Biochemist: The target is ribosomal RNA large subunit methyltransferase E from Alphaproteobacteria: MANNLINNSRVKVKVKKGAKSVSSRRWLERQLNDPYVIAAKNDGYRSRSAYKLIEINEKYNLFKKGQAVVDLGSAPGGWSQVASKFIGSPNKGKIVSIDIQDVEPIEGVIFINGSIMDEEIITVIKQKLASKADLIISDMAPHASGHKSTDQTRSLLLAELALDAAIQLLKENGAFCCKLIRGKGEEDLVKNMRANFSEIKRFKPTASRKDSAEIFLIGLNFNNQDLA

The starting design is a 78-residue minibinder: MTLRRFLERKLRKVKNIEELEELFEDILDVFYDYGWLNDRVDEIMEEMIRKWFKRRGFSGEEMEEFLRAFRELRRAYE

In silico complex, binder last:
């Protein structure tokens, strides 16, 4: 009955996940010559992913001055930098970011070094924010395993976790934005989002690499409904 | 609690033991990568596994066999 777990399933899958491939060097060379990586360095952003969020905001106007924002799994902080700039924190609005990894402080960003799986984390986030959130953002992605279906499945789990957190944190009419690697199960996630948001958008930024299956899912006008 | 909400939703769609195994293999790997594993998370995962077995009408022996295998797999992440 549980024979698959006993038959060393960890050996079949998990040993391969730890391997550093020779192609990591060529991947690094592409990153160093990427114009968005160069731009991020010049503009003081911690990650090229900052430009993906800027592009999403240009299309959908997610950020407004004075908003309350939460960034889930925020390390190294590129999305938090973008959010803080657009909402005007700390002078206007608030952004709370959370990650288990330590993050170099960002002016205008309240950082929680902790786990989104902790029982008390929703309460702590609300306390630091002093309210529910207008917007929840998540750029969480799995470490590349070399297997597209595995990476897609794990991306889906992260997006689903981010949505489950967002449902507990969002104000009425709030918004949600998360990364997803397209694949099996995407429509179940969209159905779940559709039960909680009036509009669902899929968007692939120009800043995303063309050969990447990544997209961003955006939920607009949150209506608090319990799907359980 | 995010973890309970997530597990309740995912487990509702799990139809058999093979799917349960696949789900928790992926959960453990992702949670390990993100540093989310701890004793309390383990307790909740086991609680939800027991709930799934009971809802589906499996024997207590089948459930305990699965939990023993799950604990063995979990130890690989220590």
């Amino acid at each position: 009955m549980a024979n698959n777990l006993i038959n060393n399933s960890r050996v079949k899958v998990k040993v391969k996940k730890g391997a550093k491939s020779v192609s990591s060097r060529r991947w690094l060379e592409r990153q160093l010559n990427d114009p968005y990586v160069i731009a991020a360095k010049n503009d003081g952003y911690r990650s090229r992913s900052a430009y993906k969020l800027i592009e999403i905001n240009e299309k959908y106007n997610l950020f407004k001055k004075g908003q309350a924002v939460v960034d889930l799994g925020s390390a190294p902080g590129g999305w938090s930098q973008v959010a803080s700039k657009f909402i005007g924190s700390p002078n206007k609005g608030k952004i709370v970011s959370i990650d288990i990894q330590d993050v170099e402080p960002i002016e205008g960003v309240i950082f929680i070094n902790g786990s989104i799986m902790d029982e008390e984390i929703i309460t702590v986030i609300k306390q630091k924010l002093a309210s529910k959130a207008d917007l929840i953002i998540s750029d969480m992605a799995p470490h590349a395993s070399g297997h597209k279906s595995t990476d897609q499945t794990r991306s889906l789990l992260l997006a689903e976790l981010a949505l489950d957190a967002a449902i507990q944190l969002l104000k009425e009419n709030g918004a949600f934005c998360c990364k997803l690697i397209r694949g099996k199960g995407e429509e179940d996630l969209v159905k779940n989002m559709r039960a909680n948001f009036s509009e669902i958008k899929r968007f692939k930024p120009t800043a995303s690499r063309k050969d990447s299956a990544e997209i961003f899912l955006i939920g607009l006008n949150f209506n608090n409904q319990d799907l359980a | 609690m995010t973890l309970r909400r997530f597990l309740e939703r995912k487990l509702r769609k799990v139809k058999n033991i093979e799917e349960l195994e696949e789900l928790f293999e992926d959960i453990l790997d992702v949670f390990y990568d993100y540093g989310w594993l701890n004793d309390r998370v383990d307790e909740i995962m086991e609680e939800m596994i027991r709930k799934w077995f009971k809802r589906r009408g499996f024997s207590g022996e089948e459930m305990e066999e699965f939990l023993r295998a799950f604990r063995e797999l979990r130890r690989a992440y220590e």

Where does it sit?

Structural biologist: Across a hydrophobic patch formed by target M117, M140, L157, L158 and L161, which binder F6, V30, F31, Y34 and W36 cover. Around it, binder R9 and K10 face target E160 and D164, binder D26 and D29 meet target R154, and binder R40 pairs with target E119. All structures and binding outcomes here are computed, not measured.

Biochemist: The start is our current lead. What do L23F and D26N do to it?

Structural biologist: Both lie in helix 2, where L23 grazes target L157 and D26 forms a salt bridge with target R154. Computed binding goes down. F23 still only grazes, N26 hydrogen-bonds to R154, and the binder shifts, losing helix 1 links to target Q168 and D226. Either replacement could be responsible.

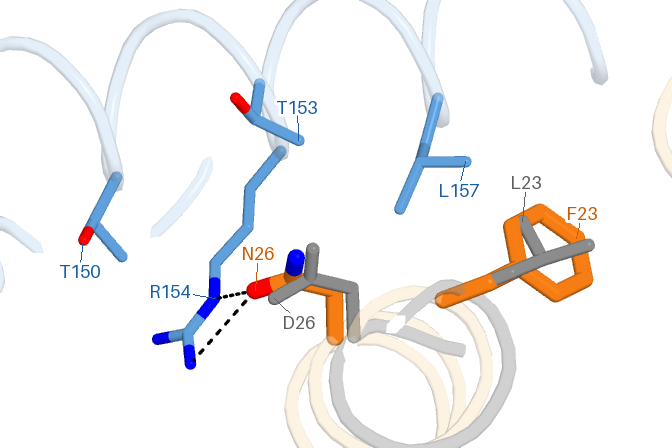
D26N and L23F near target T150, T153, R154 and L157, with old side chains gray, new ones orange and target residues blue. Dashes in these pictures mark polar contacts in a single prediction; the discussion ignores those that don't recur across predictions.

Biochemist: What about R9K with Y34K?

Structural biologist: R9, in helix 1, bridges target E160 and D164. Y34, in helix 2, rests against target M140, A141 and L158 and hydrogen-bonds to the A141 backbone. The predicted loss is large. K9 reaches only D164, while K34 keeps the backbone bond but leaves M140. Lysine probably replaces neither arginine's broad charged tip nor tyrosine's ring well.

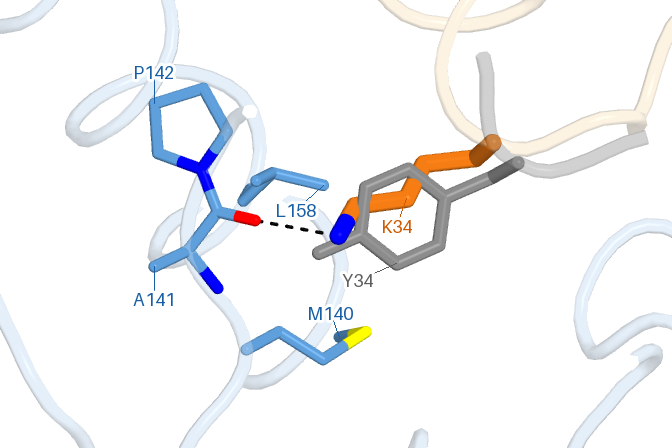
Y34K beside target M140, A141, P142 and L158.

Biochemist: And I27V, L73G and A76Y?

Structural biologist: I27 in helix 2 brushes target L157; L73 and A76 in helix 4 have no steady partner. Computed binding is essentially unchanged, so the start remains the current lead. Y76 picks up target I6 and G73 skims target L5, with no evident net benefit.

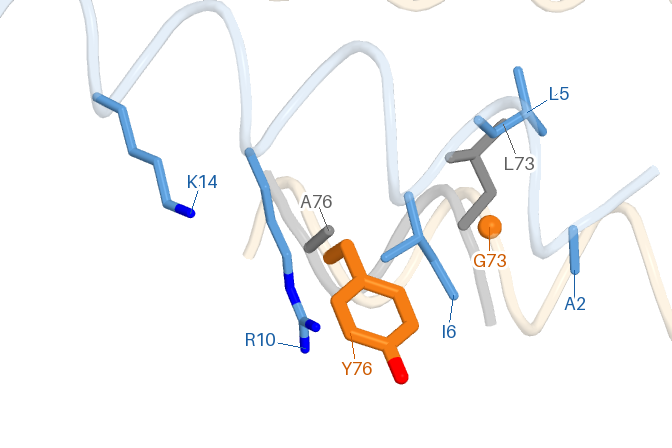
A76Y and L73G near target A2, L5, I6, R10 and K14.

Biochemist: How does the mutant with R5F, D29Q and M48E fare?

Structural biologist: R5 in helix 1 lies against target D164 and pairs with target D226, D29 bridges target R154, and M48 in helix 3 makes no stable contact. This mutant is predicted to improve binding and becomes the current lead. F5 and Q29 still lean on D164 and R154, respectively, and E48 stays off the interface. The lost salt bridges seem dispensable, but the contacts don't explain the gain.

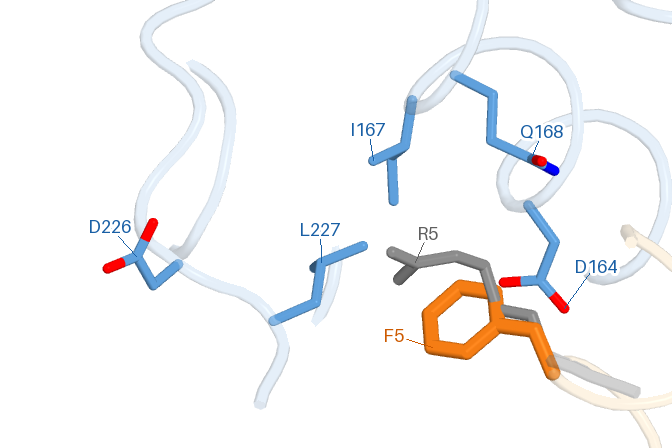
R5F with target D164, I167, Q168, D226 and L227.

Biochemist: Suppose I27L and D33E are added.

Structural biologist: In helix 2, I27 brushes target L157 and D33 touches target H143. Computed binding goes up, and both replacements are carried forward. L27 remains a glancing contact, while E33 adds a hydrogen bond to the H143 backbone. Glutamate's longer reach is a plausible reason, though it isn't isolated.

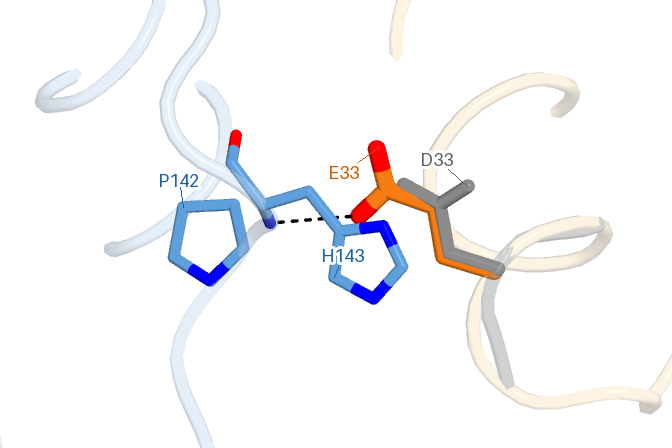
D33E beside target P142 and H143.

Biochemist: What happens with R9F and D26E?

Structural biologist: In the current lead, R9 pairs with target D164 and D26 with target R154. The mutant is expected to be a much weaker binder. F9 finds no steady partner, while E26 keeps its salt bridge but lies against target T153. Losing the positive charge beside an acidic surface probably contributes.

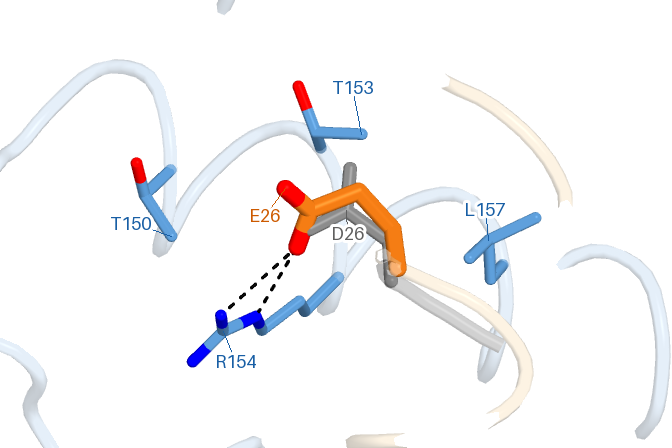
D26E among target T150, T153, R154 and L157.

Biochemist: And R9M together with R40Y?

Structural biologist: R9 bridges target D164, and R40, in helix 3, bridges target E119. Computed binding drops sharply. M9 has no stable contact, and Y40 touches E119 without a charge to complement it. Removing both ion pairs is the likely cost.

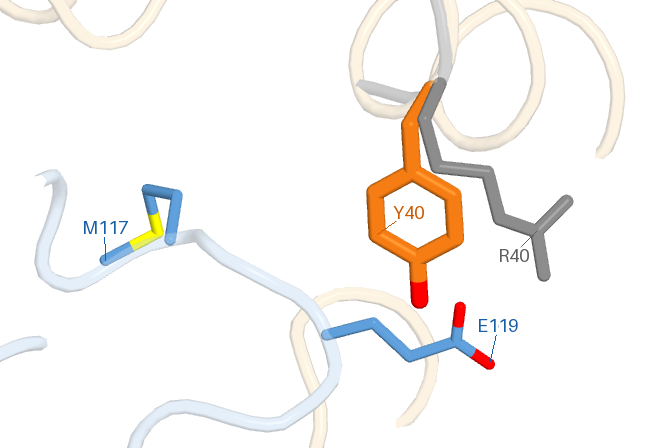
R40Y near target M117 and E119.

Biochemist: How about T2W and R9Y?

Structural biologist: T2 opens helix 1, nestling against target M117, D164 and A165 and hydrogen-bonding to target Q168; R9 pairs with D164. These replacements are predicted to impair binding. W2 spreads onto target I116 and L161, trading the Q168 bond for one to the I116 backbone. Y9 only skims target E160 and N192. The added surface apparently doesn't offset the lost polar links.

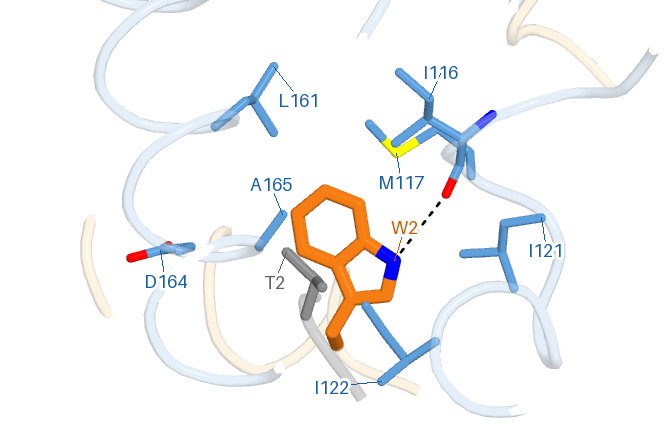
T2W amid target I116, M117, L161, D164 and A165.

Biochemist: What does D26E do alongside E33L?

Structural biologist: D26 pairs with target R154, and E33 bonds to the backbone of target H143. There is a large predicted loss. E26 again keeps the bridge and leans on target T153, while L33 hardly reaches H143. Leucine's side chain cannot hydrogen-bond, which may explain it, though E26 could share the blame.

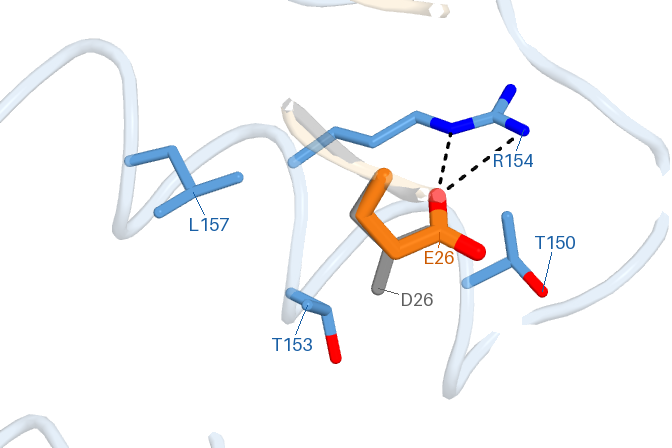
D26E near target T150, T153, R154 and L157, with the old binder laid onto the new pose.

Biochemist: What about F6M and F31R?

Structural biologist: F6 in helix 1 covers target E160 and L161, and F31 in helix 2 covers target M117 and L161. Computed binding goes far down. No reliable bound arrangement emerges, so new contacts can't be described. A charge pushed into that hydrophobic patch, with both rings gone, may disrupt the interface's center.

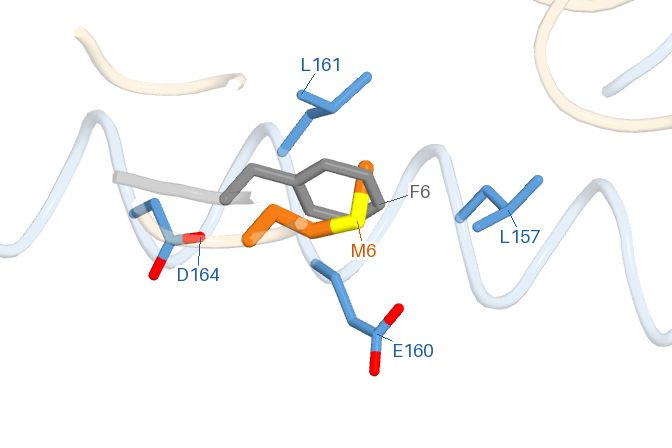
F6M with target L157, E160, L161 and D164.

Biochemist: And F5S, D26F and G35A?

Structural biologist: F5 touches target D164 and I167, D26 bridges target R154, and G35, in the loop after helix 2, grazes target I100. This combination is predicted to impair binding severely. The binder shifts: S5 hydrogen-bonds to D164, A35 meets I100, and F26 leaves R154 for target T150 and T153. Losing that polar partner for R154 may matter.

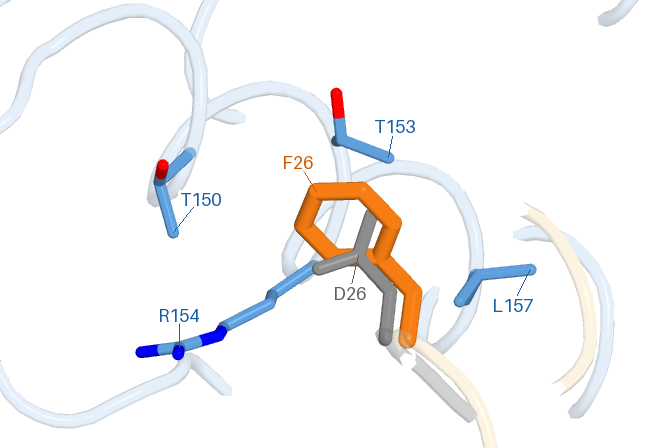
D26F beside target T150, T153, R154 and L157.

Biochemist: How do L23I and Y34F turn out?

Structural biologist: L23 brushes target L157, and Y34 contacts target M140, A141 and L158, bonding to the A141 backbone. The result is a predicted loss. I23 has no steady contact, F34 keeps the packing without the hydrogen bond, and the binder shifts, loosening its T2. Tyrosine's hydroxyl may help set the orientation, although L23I confounds that reading.

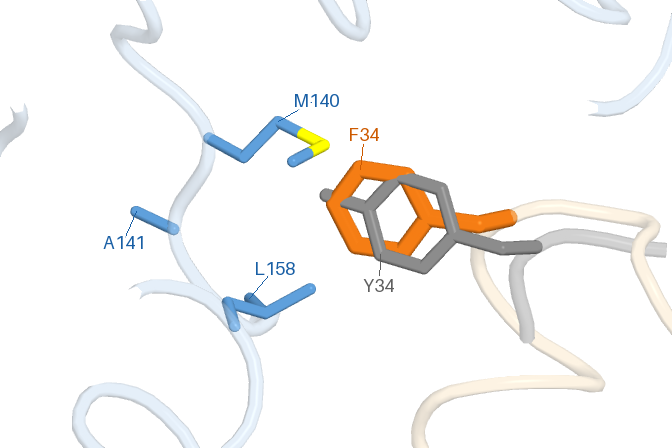
Y34F with target M140, A141 and L158.

Biochemist: What happens with F5R and D26N?

Structural biologist: F5 lies against target D164 and I167, and D26 bridges target R154. This mutant is expected to be a stronger binder and becomes the current lead. The restored R5 touches target D164 and Q168, N26 hydrogen-bonds to R154 and rests on target T153, and binder F6 regains target L157. A short polar side chain seems sufficient at 26. Since D26N accompanies a predicted loss with L23F, the surrounding sequence appears to matter.

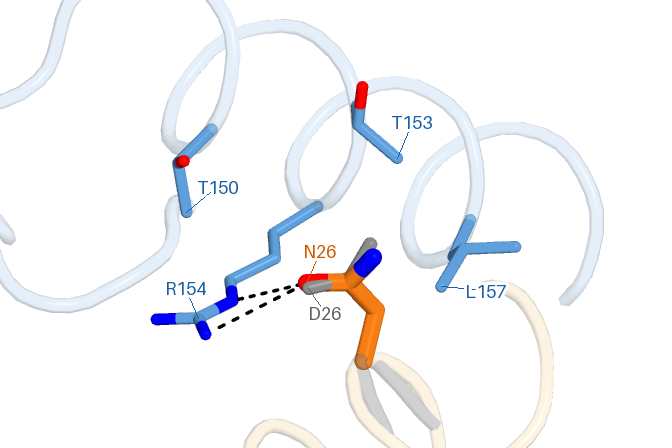
D26N near target T150, T153, R154 and L157, with the old binder superimposed on the new pose.

Biochemist: What about M1Y, F6N and E33N?

Structural biologist: The terminal M1 skims target E119 and Q168, F6 covers target L157, E160 and L161, and E33 bonds to target H143. Computed binding falls steeply. In a shifted pose, Y1 stays peripheral, N6 keeps L161 and bonds to target D164, and N33 loses the backbone bond. Small amides probably supply neither the ring's coverage nor glutamate's reach.

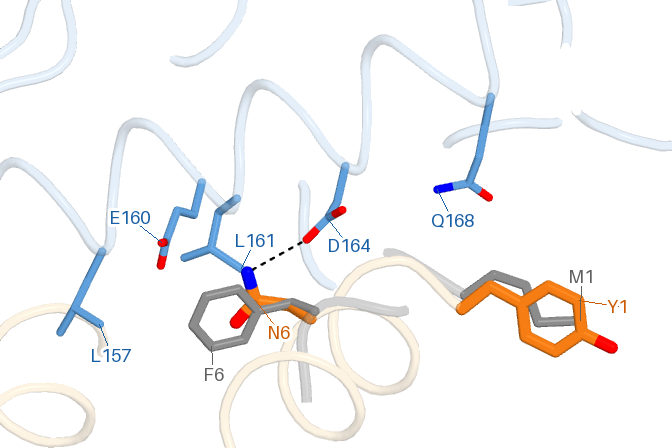
F6N and M1Y with target L157, E160, L161, D164 and Q168.

Biochemist: And R9K with K10M?

Structural biologist: R9 now bridges target E160 and D164, and its neighbor K10 also pairs with E160. A much weaker binder is expected. K9 scarcely reaches D164, and M10 touches E160 without a salt bridge. Stripping these acids of their charged partners is the likely cause.

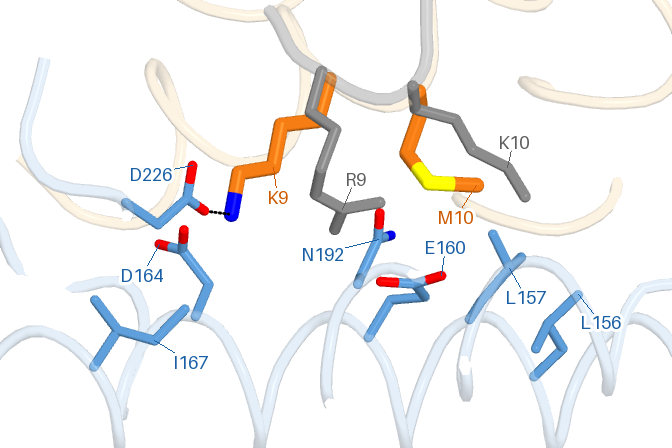
R9K and K10M near target L156, L157, E160, D164 and N192.

Biochemist: How does E21L with F31Y compare?

Structural biologist: E21 in helix 2 has no steady partner now, and F31 sits on target M117 and L161. Computed binding goes down. L21 remains unengaged and Y31 keeps the same neighbors, so the contacts don't explain it. A hydroxyl might be unwelcome in that nonpolar spot.

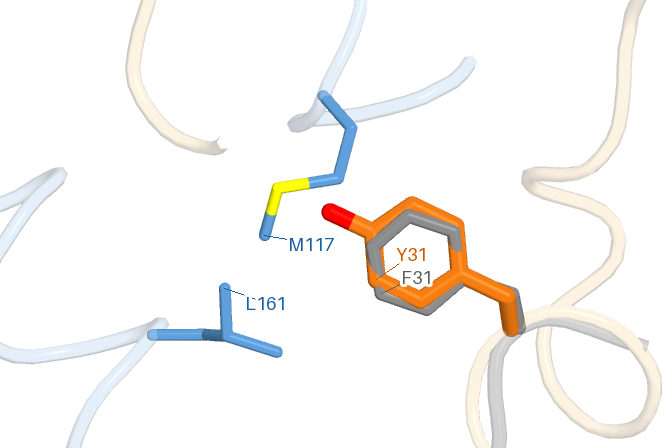
F31Y against target M117 and L161.

Biochemist: What do M1G, R5F and E21F do?

Structural biologist: M1 grazes target E119 and Q168, R5 touches target D164 and Q168, and E21 is unengaged. Predicted binding holds about level, so the current lead stays. G1 still grazes, F5 keeps D164, and F21 finds no partner, suggesting these positions have some latitude.

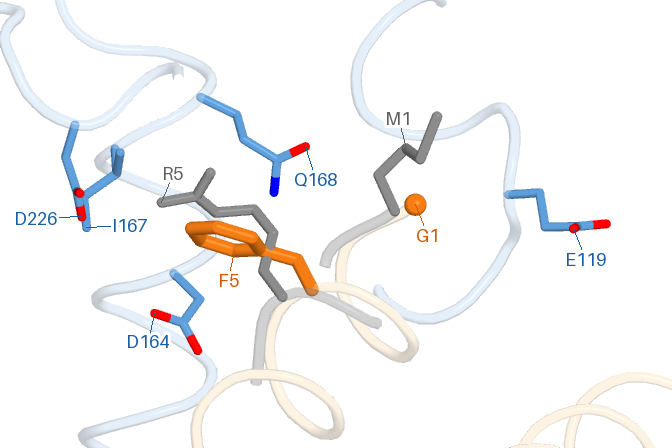
R5F and M1G near target E119, D164, I167, Q168 and D226.

Biochemist: Which design is best overall?

Structural biologist: The one carrying D26N, I27L, D29Q, D33E and M48E, a large predicted gain over the start, with a confidently modelled interface: MTLRRFLERKLRKVKNIEELEELFENLLQVFYEYGWLNDRVDEIMEEEIRKWFKRRGFSGEEMEEFLRAFRELRRAYE

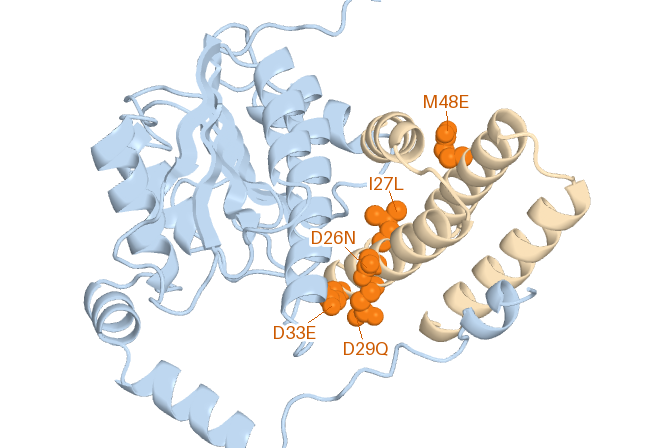
The final complex, with the target pale blue, the binder pale orange and side chains that differ from the start as orange spheres.

Biochemist: So what does this target want from a binder?

Structural biologist: The replacements all come in groups, so individual roles are inferences. The predictions favor a hydrophobic center, with binder F6 and F31 around target L161, and binder Y34 covering target M140 and L158 while bonding to the A141 backbone. Binder V30 and W36 complete that center but are never varied.

At the rim, they favor binder R9 and K10 against target E160 and D164, binder R40 against target E119, and a small polar T2 near target Q168. On helix 2, they favor amides at 26 and 29 beside target R154, and a glutamate at 33 long enough to reach the backbone of target H143.

They disfavor replacing binder R9, even with lysine, putting polar groups at 6 or 31, placing glutamate or a bulky ring at 26, and giving up the hydrogen bonds that 33 and 34 make to the target's backbone.